# Mutational analysis of a nanobody designed against a Rap1a domain protein

The target was a Rap1a immunity protein domain-containing protein from Rhizobiaceae.

Target sequence: MRAGIANEILRAACAATVALPLVSEAALAERADISNHAMLGKMDPDERYPFIAGIIEGIAYHRYKAGGKDSQAMNCVYDWFYDDAKAVDQIYESFAEFPDYPPASVIDALVSRKCGKQ

Starting nanobody, numbered sequentially along the chain: QVQLVESGGGLVQPGGSLRLSCAASGFTFSSYEMNWYRQVPGQGLEWVTSITPRGVLFYADSVKGRFTVSRDNPKSTVSLQMNSLKPEDTGVYYCMAIPQRRTTDKHWGQGTQVTVSS

Here is the predicted structure of the unmutated complex.
């Protein structure tokens, strides 16, 4: 799962060792886990809600399709996220509880607690 | 009428400390995310820290470990404790209030000057 942006454009390995294996090892280092805390801490505050809402929309649509056009599964997510005034802070509290996990995995786990597993 | 009033700025030597405060009125403080920004001369506004309604904290990498944000919802205040101050921290510090879901409804304070100089 990729949850963030790794800005590791420069891996100037002066070692001049073999090209392909170095790219493989450097690529693994570039893809070090991007935690929700690091990602959200680097966003401007006004970007955080659209980012979270985008993840929610993806989860809701997936529940709809995976359940054979299950509108009830999708609507549980919408009813909680858009109509419960505490939903956004519940998501932030879950990020604080699991700071090293990607945002989508934390949100999906919380949705499963609120709306059941798919 | 919405109002945010910062205080506590001043002149301090490198390595010193300051505590900023932001007093809020005219809106439901406890439902807003509170933010600190700073304007460094010759650079744009820089986000410094955020605190959500229920106390989840975010910090810019440049201040992490040195600055601590807190809020007192009953008193409608947010505070920024700044320790181990550096000349690079010099700037005008603004508090900003934003609802979690209506990110265009930002409210800004007037700013307070912080000068870190020997």
């Amino acid at each position: 799962m990729r949850a963030g942006i790794a800005n590791e454009i420069l891996r100037a390995a002066c070692a001049a060792t073999v090209a392909l294996p170095l790219v493989s090892e450097a690529a693994l280092a570039e893809r070090a886990d991007i935690s929700n805390h690091a990602m959200l801490g680097k966003m401007d505050p006004d970007e955080r809600y659209p980012f979270i809402a985008g993840i929610i929309e993806g989860i809701a649509y997936h529940r709809y399709k995976a359940g054979g056009k299950d509108s009830q599964a999708m609507n549980c997510v919408y009813d909680w996220f858009y109509d419960d005034a505490k939903a956004v802070d519940q998501i932030y509290e879950s990020f604080a509880e699991f700071p090293d996990y990607p945002p989508a995995s934390v949100i999906d786990a919380l949705v499963s607690r609120k709306c059941g597993k798919q | 009428q919405v109002q945010l009033v910062e205080s506590g700025g001043g002149l301090v030597q490198p390595g010193g400390s300051l505590r900023l405060s932001c007093a809020a009125s005219g809106f439901t403080f406890s439902s807003y995310e509170m933010n600190w920004y700073r304007q460094v001369p010759g650079q744009g506004l820089e986000w410094v820290t955020s605190i959500t309604p229920r106390g989840v904290l975010f910090y810019a990498d440049s201040v992490k470990g040195r600055f601590t944000v807190s809020r007192d919802n009953p008193k409608s205040t947010v505070s920024l404790q700044m320790n181990s101050l550096k000349p690079e921290d010099t700037g005008v510090y603004y508090c900003m209030a934003i609802p979690q879901r209506r990110t265009t409804d930002k409210h800004w304070g007037q700013g307070t000057q912080v000068t870190v100089s020997s």

All structures and binding outcomes reported here were predicted in silico, and none was measured.

## 1. Position 54

With proline in place of Arg54 in CDR2, the nanobody outperformed the starting design in silico and became the baseline. Arginine had lain against target Asp89 and Glu93, forming a salt bridge with the latter. Proline touched both residues without that charge pairing. The contacts did not explain the gain, although the rigid ring may have steadied the loop.

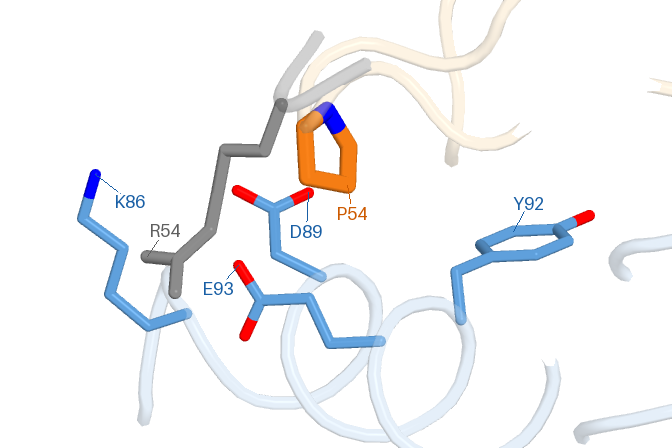
Proline (orange) in place of binder Arg54 (gray), with target Lys86, Asp89, Tyr92 and Glu93 in blue. The close-ups each come from a single predicted structure, whose polar contacts are dashed; some don't hold up in repeat predictions, and the text doesn't count them.

## 2. Positions 58 and 98

This step introduced tyrosine in place of Phe58 in CDR2 and leucine in place of Ile98 in CDR3. Computed binding went up, and both mutations were kept.

Tyrosine retained the phenylalanine's contacts with target His37, Leu40, Arg48 and Tyr92 and also reached Gly41, while leucine touched target Pro45 as well as Asp46. Elsewhere, binder Gln100 lost contact with target Tyr92, and binder Arg101 lost its contact with target Tyr49 and its hydrogen bond to the Phe81 backbone. The broader packing may have outweighed these losses, but the step did not separate the two mutations.

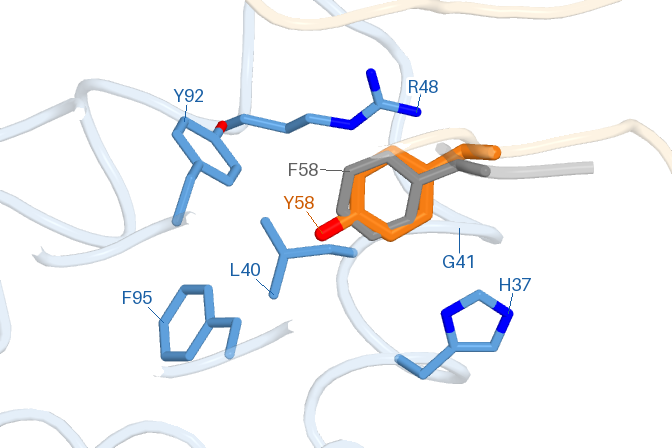
Tyrosine in place of binder Phe58, among target His37, Leu40, Gly41, Arg48 and Tyr92.

## 3. Positions 33, 57, 99 and 102

Four mutations were combined: aspartate in place of Glu33 in CDR1, threonine in place of Leu57 in CDR2, and glutamine in place of both Pro99 and Arg102 in CDR3. The variant outperformed the baseline in silico and replaced it.

The shorter Asp33 gave up a salt bridge to target Arg48 and only grazed target Tyr92. Position 57 stayed in marginal contact with target His37, position 99 had no lasting partner before or after, and Gln102 lost the arginine's contact with target Tyr49. However, binder Arg101 recovered its interactions with target Tyr49 and the Phe81 backbone, and binder Gln100 gained a hydrogen bond to target Asp89. CDR3 may have settled more favorably, though no single mutation could be credited.

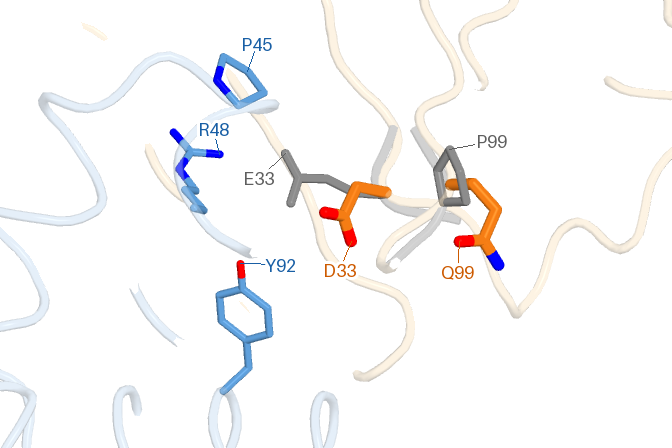
Aspartate in place of binder Glu33 and glutamine in place of Pro99, with target Pro45, Arg48 and Tyr92.

## 4. Position 58

Alanine in place of Tyr58 sent computed binding sharply down, and the baseline was retained. The aromatic ring had spanned target His37, Leu40, Gly41, Arg48 and Tyr92, whereas the methyl group scarcely reached Arg48. A new hydrogen bond between binder framework Tyr37 and target Asp44 did not compensate. As the only mutation, it pointed to the ring's broad packing as a major support of the modelled interface.

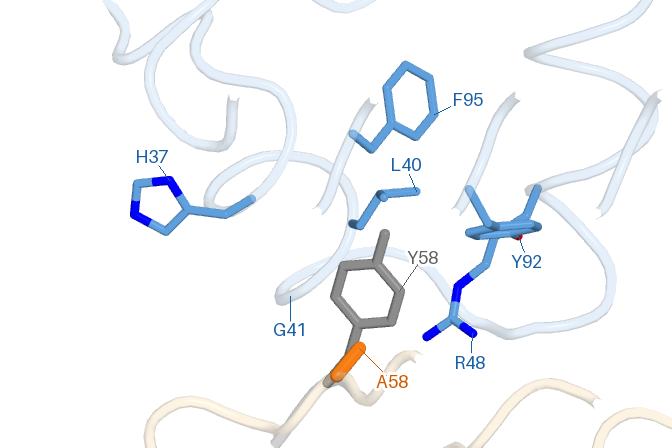
Alanine in place of binder Tyr58, facing target His37, Leu40, Gly41, Arg48 and Tyr92.

## 5. Position 98

Restoring isoleucine in place of Leu98 left computed binding about level, so leucine stayed. Both isomers rested on target Pro45 and Asp46. Binder Tyr37 and Trp47 lost contact with target Pro45 and Gly41, respectively, and binder Gln100 lost its hydrogen bond to target Asp89, all at little apparent cost. This suggested that Tyr58 had contributed more to step 2, although the surrounding sequence had since changed.

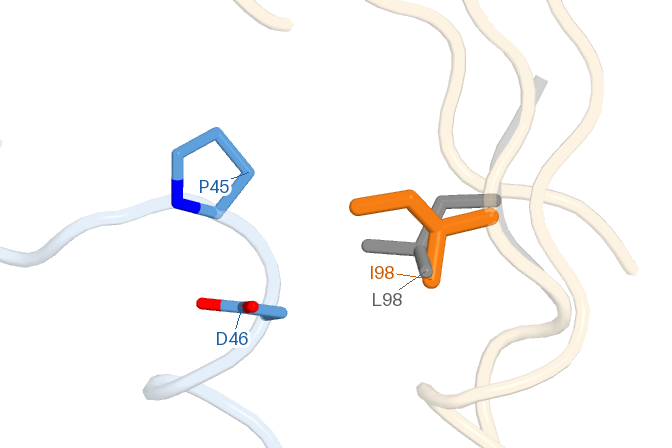
Isoleucine in place of binder Leu98, beside target Pro45 and Asp46.

## 6. Position 101

A variant with leucine in place of Arg101 in CDR3 underperformed in silico and was dropped. Arginine had lain against target Tyr49 and Val88 while donating hydrogen bonds to the backbone of Phe81 and Asp84. Leucine kept only the Tyr49 contact, and the bond from binder Gln100 to target Asp89 also disappeared. The site appeared to favor a long side chain whose polar tip could reach backbone carbonyls.

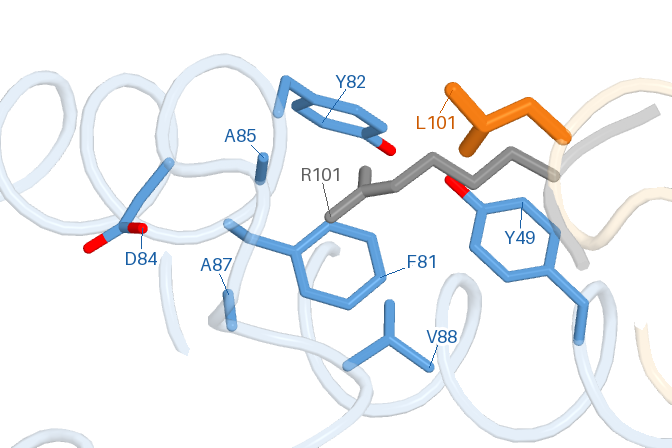
Leucine in place of binder Arg101, with target Tyr49, Phe81, Asp84 and Val88.

## 7. Positions 54 and 101

Tryptophan in place of Pro54 was paired with lysine in place of Arg101. Computed binding went far down, and neither was kept. Tryptophan touched target Asp89 and Glu93, as proline had. Lysine preserved the positive charge and the contacts with target Tyr49 and Val88, but not the backbone hydrogen bonds. Charge alone may therefore have been insufficient, though losing the proline could also have contributed.

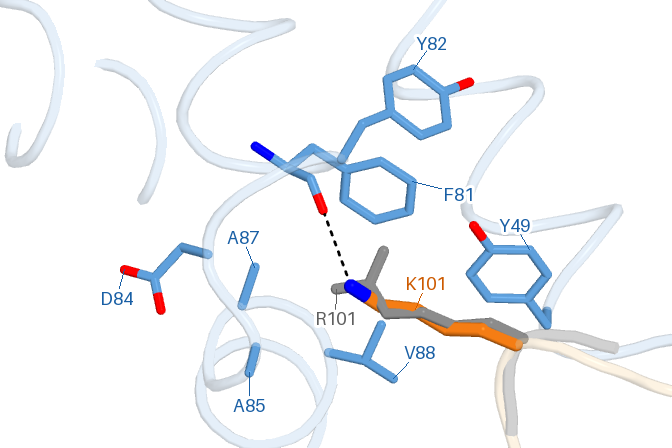
Lysine in place of binder Arg101, near target Tyr49, Phe81, Asp84 and Val88.

## 8. Positions 52 and 101

With tryptophan in place of both Thr52 in CDR2 and Arg101, the design underperformed in silico by a wide margin, and the baseline stood. Thr52 had touched only target Tyr92, whereas Trp52 also reached Leu40 and Phe95. Trp101 retained target Tyr49 and Val88 but made no hydrogen bonds to the backbone.

Nearby contacts shifted as well. Target Tyr92 exchanged binder Val56 and Tyr58 for binder Asp33 and Pro53, and binder Pro54 lost target Asp89. Crowding in CDR2, loss of the arginine's bonds, or both could have caused the decline.

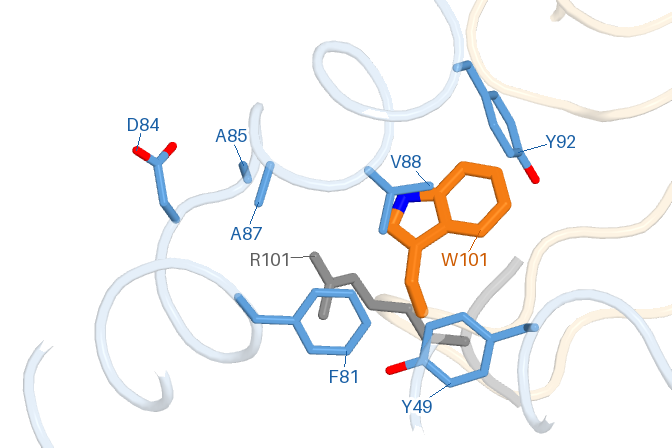
Tryptophan in place of binder Arg101, with target Tyr49, Phe81, Asp84, Val88 and Tyr92.

## 9. Positions 57, 98, 100 and 101

This step combined glutamine in place of Thr57, tyrosine in place of Leu98, and valine in place of both Gln100 and Arg101. Computed binding went steeply down, and all four were discarded.

Gln57 still only brushed target His37, and Tyr98 kept target Pro45 and Asp46 while adding a hydrogen bond to the latter's backbone. Val100 touched target Tyr49 instead of Val88 and Asp89, Val101 had no stable partner, and binder Thr103 lost target Asp46. The short valines probably weakened the hold of CDR3, and a new bond from binder Tyr37 to target Asp44 did not make up the difference.

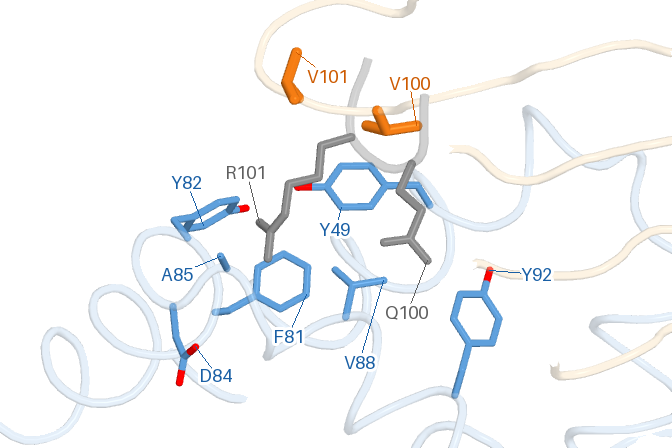
Valine in place of binder Gln100 and Arg101, with target Tyr49, Phe81, Asp84, Val88 and Tyr92.

## 10. Positions 50 and 58

A design carrying asparagine in place of Ser50 and leucine in place of Tyr58, both in CDR2, greatly underperformed in silico and was set aside. Asparagine preserved the serine's hydrogen bond to target Arg48, which also gained a contact with binder Trp47. Of the target patch that tyrosine had covered, leucine reached only Leu40. The missing ring was the likelier cause, in line with step 4.

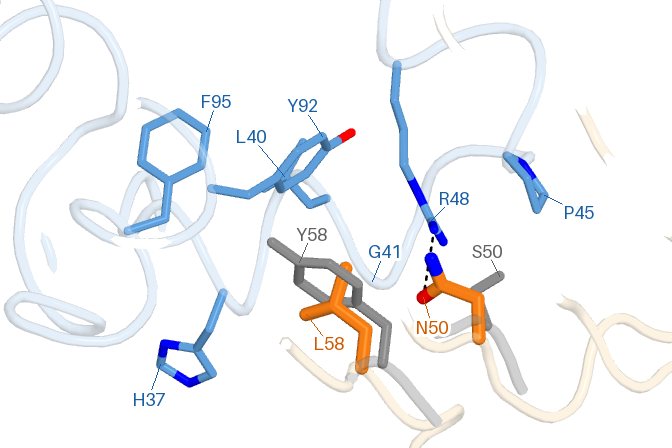
Asparagine in place of binder Ser50 and leucine in place of Tyr58, with target His37, Leu40, Arg48 and Tyr92.

## 11. Position 56

With tryptophan in place of Val56 in CDR2, computed binding went down, so valine was retained. The indole kept the valine's contacts with target Tyr92 and Ala96 and added Glu93. No lost contact accounted for the result, but the larger group may have fitted poorly against this helical surface.

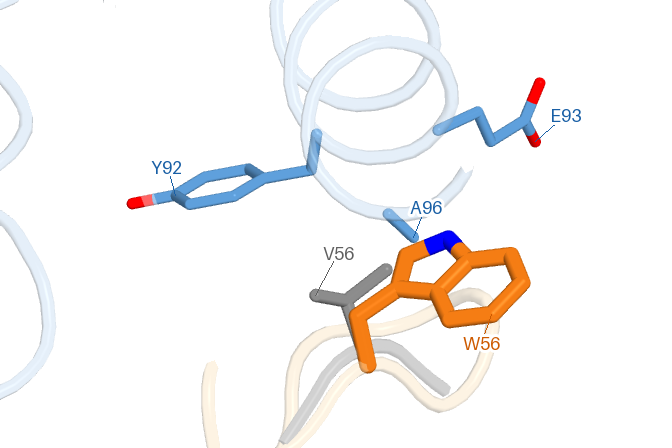
Tryptophan in place of binder Val56, against target Tyr92, Glu93 and Ala96.

## 12. Position 52

Methionine in place of Thr52 made no appreciable difference to computed binding and was not adopted. Both side chains rested on target Tyr92. The position evidently tolerated a longer, flexible residue, and the threonine hydroxyl seemed dispensable.

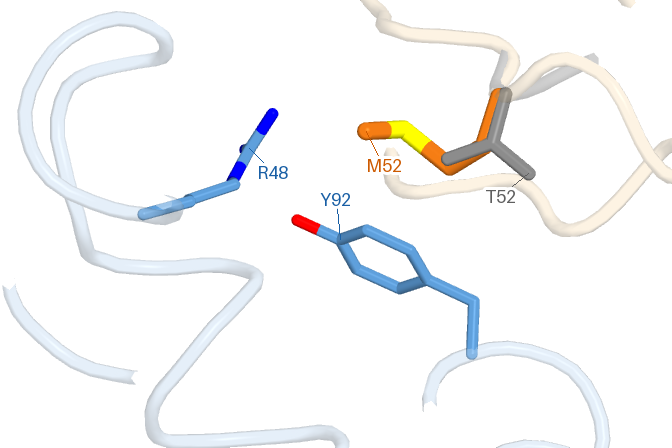
Methionine in place of binder Thr52, near target Arg48 and Tyr92.

## 13. Positions 33 and 58

Glycine in place of Asp33 was tested with arginine in place of Tyr58. The variant underperformed severely in silico, leaving the baseline unchanged. It could not be placed reliably on the target, so its contacts were unknown. Asp33 had only skimmed target Tyr92, which made the loss of Tyr58 the more plausible cause. Arginine there would also have brought a positive charge close to target Arg48.

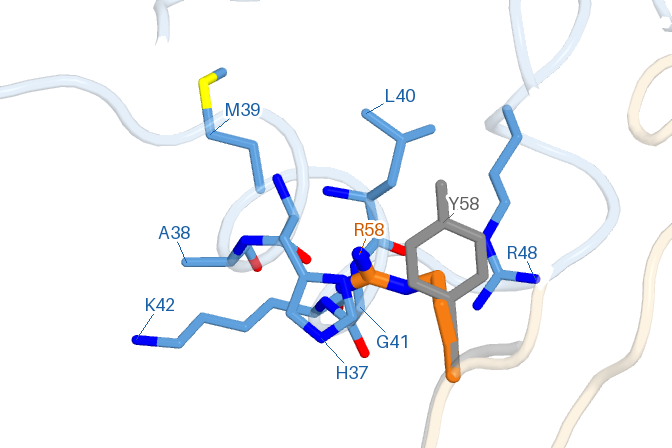
Arginine in place of binder Tyr58, superimposed on the baseline pose, with target His37, Leu40, Gly41 and Arg48.

## 14. Position 57

With glycine in place of Thr57, the design performed on a par with the baseline in silico, and threonine stayed. Either residue made only glancing contact with target His37, consistent with a side chain that contributed little. The hydrogen bond from binder Gln100 to target Asp89 was again lost without evident penalty.

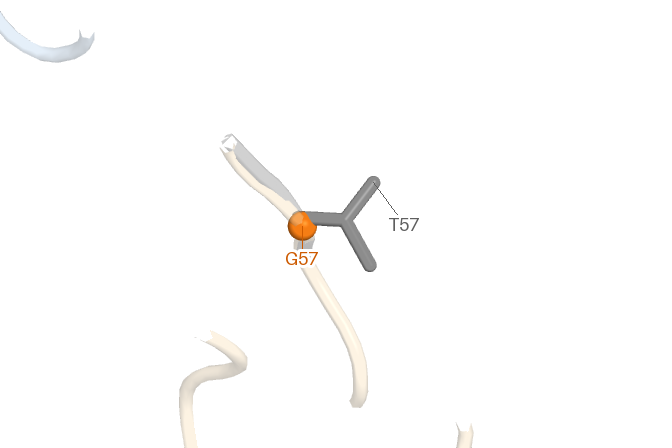
Glycine in place of binder Thr57, with no target residue near enough to be drawn.

## 15. Positions 53, 54, 58 and 101

CDR2 received asparagine in place of Pro53, methionine in place of Pro54 and threonine in place of Tyr58, while CDR3 received leucine in place of Arg101. Computed binding went down heavily, and the set was rejected.

No dependable binding geometry emerged. In the baseline, Pro53 had grazed target Asp89, and Pro54 had rested on Asp89 and Glu93. Their share of the decline could not be resolved, because the variant also lacked Tyr58 and Arg101, each already costly to replace alone.

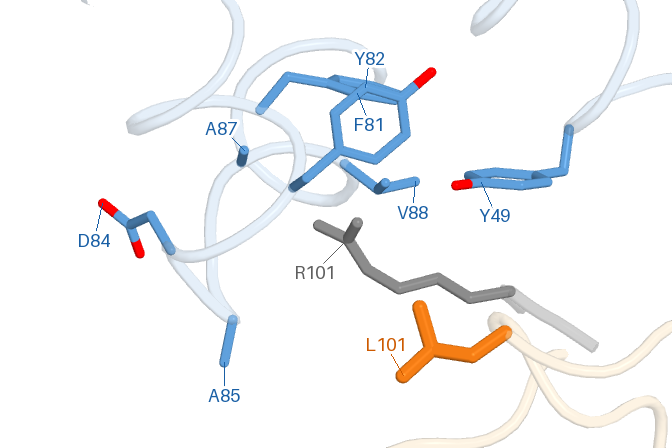
Leucine in place of binder Arg101, superimposed on the baseline pose, with target Tyr49, Phe81, Asp84 and Val88.

## 16. Positions 35 and 52

Tryptophan in place of Asn35 in CDR1, together with phenylalanine in place of Thr52, gave a design that strongly underperformed in silico and was not kept. The two positions held their respective contacts with target Pro45 and Tyr92, and both rings also reached target Arg48.

Binder Asp33 gained a salt bridge to that arginine and a hydrogen bond to target Tyr92. However, binder Ser50 lost its bond to target Arg48, and framework Tyr37 and Trp47 lost target Pro45. The added bulk appeared to displace interactions worth more than those it created.

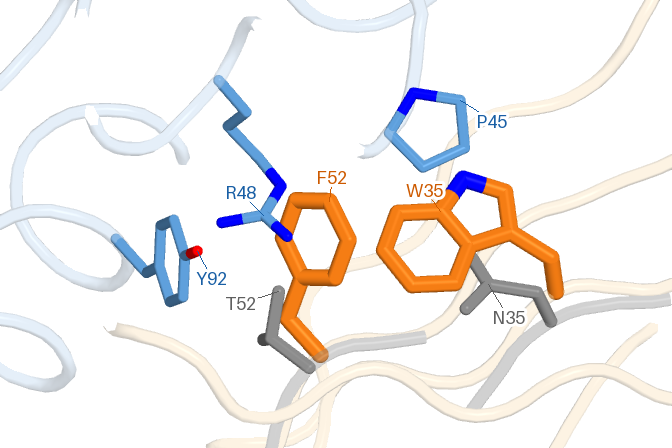
Tryptophan in place of binder Asn35 and phenylalanine in place of Thr52, with target Pro45, Arg48 and Tyr92.

## 17. Positions 58 and 100

Histidine in place of Tyr58 and leucine in place of Gln100 together drove computed binding far down, and the baseline held. The smaller, more polar ring kept target Leu40 and Tyr92 but lost His37, Gly41 and Arg48. Leucine kept target Val88 and added Tyr92, but could not hydrogen-bond to Asp89. That bond had seemed expendable in steps 5 and 14, so reduced coverage at position 58 was the more probable explanation.

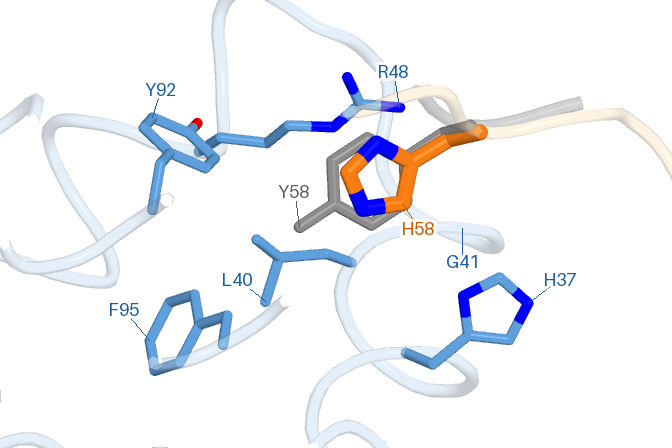
Histidine in place of binder Tyr58, among target His37, Leu40, Gly41, Arg48 and Tyr92.

## 18. Positions 35 and 101

This step paired isoleucine in place of Asn35 with glutamine in place of Arg101. The design underperformed in silico by a large margin and was not carried forward. Isoleucine touched target Pro45 as asparagine had, but binder Tyr37 lost that contact. Glutamine kept target Tyr49 while losing Val88 and the bonds to the Phe81 and Asp84 backbone, and binder Gln100 no longer bonded to target Asp89. A shorter, neutral donor seemed a poor substitute for arginine, although Ile35 may have added to the cost.

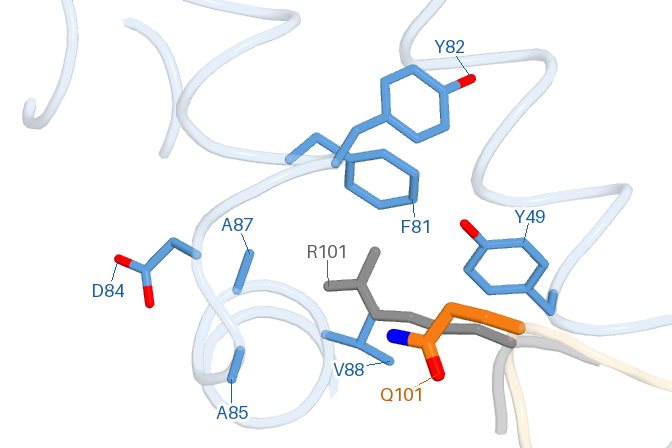
Glutamine in place of binder Arg101, with target Tyr49, Phe81, Asp84 and Val88.

## Final design and predicted preferences

The best design was the baseline set in step 3, which far outperformed the starting nanobody in silico. Its new residues were Asp33, Pro54, Thr57, Tyr58, Leu98, Gln99 and Gln102, and its interface was predicted with confidence.

Final nanobody: QVQLVESGGGLVQPGGSLRLSCAASGFTFSSYDMNWYRQVPGQGLEWVTSITPPGVTYYADSVKGRFTVSRDNPKSTVSLQMNSLKPEDTGVYYCMALQQRQTTDKHWGQGTQVTVSS

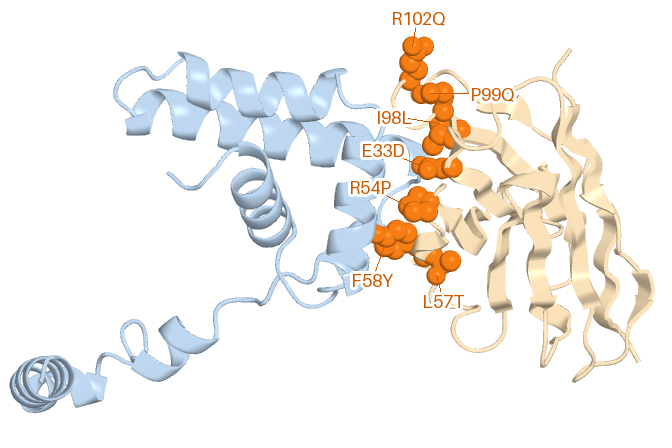
The final complex, with the target in pale blue, the binder in pale orange and side chains that differ from the start as orange spheres.

The predictions favored two binder anchors. Position 58 called for a large aromatic ring, with tyrosine covering target His37, Leu40, Gly41, Arg48 and Tyr92. Position 101 called for arginine, which lay along target Tyr49 and Val88 and bonded to the backbone of Phe81 and Asp84. Every variant that replaced Tyr58 or Arg101 underperformed in silico, although only Ala58 and Leu101 were tested alone.

Around these anchors, the predictions favored proline over a salt-bridging arginine at binder position 54, and compact valine over tryptophan at 56. They accepted leucine or isoleucine at 98, threonine or methionine at 52, and threonine or glycine at 57. The modelled interface also included binder Asn35, Tyr37 and Trp47 around target Pro45, binder Ser50 bonded to target Arg48, binder Gln100 on target Val88, and binder Thr103 and Lys106 at target Asp46, though none was mutated in isolation.

The predictions argued against replacing either anchor and against bulky aromatics at position 56 or, less certainly, at 35 and 52, where larger rings touched more of the target while computed binding went down.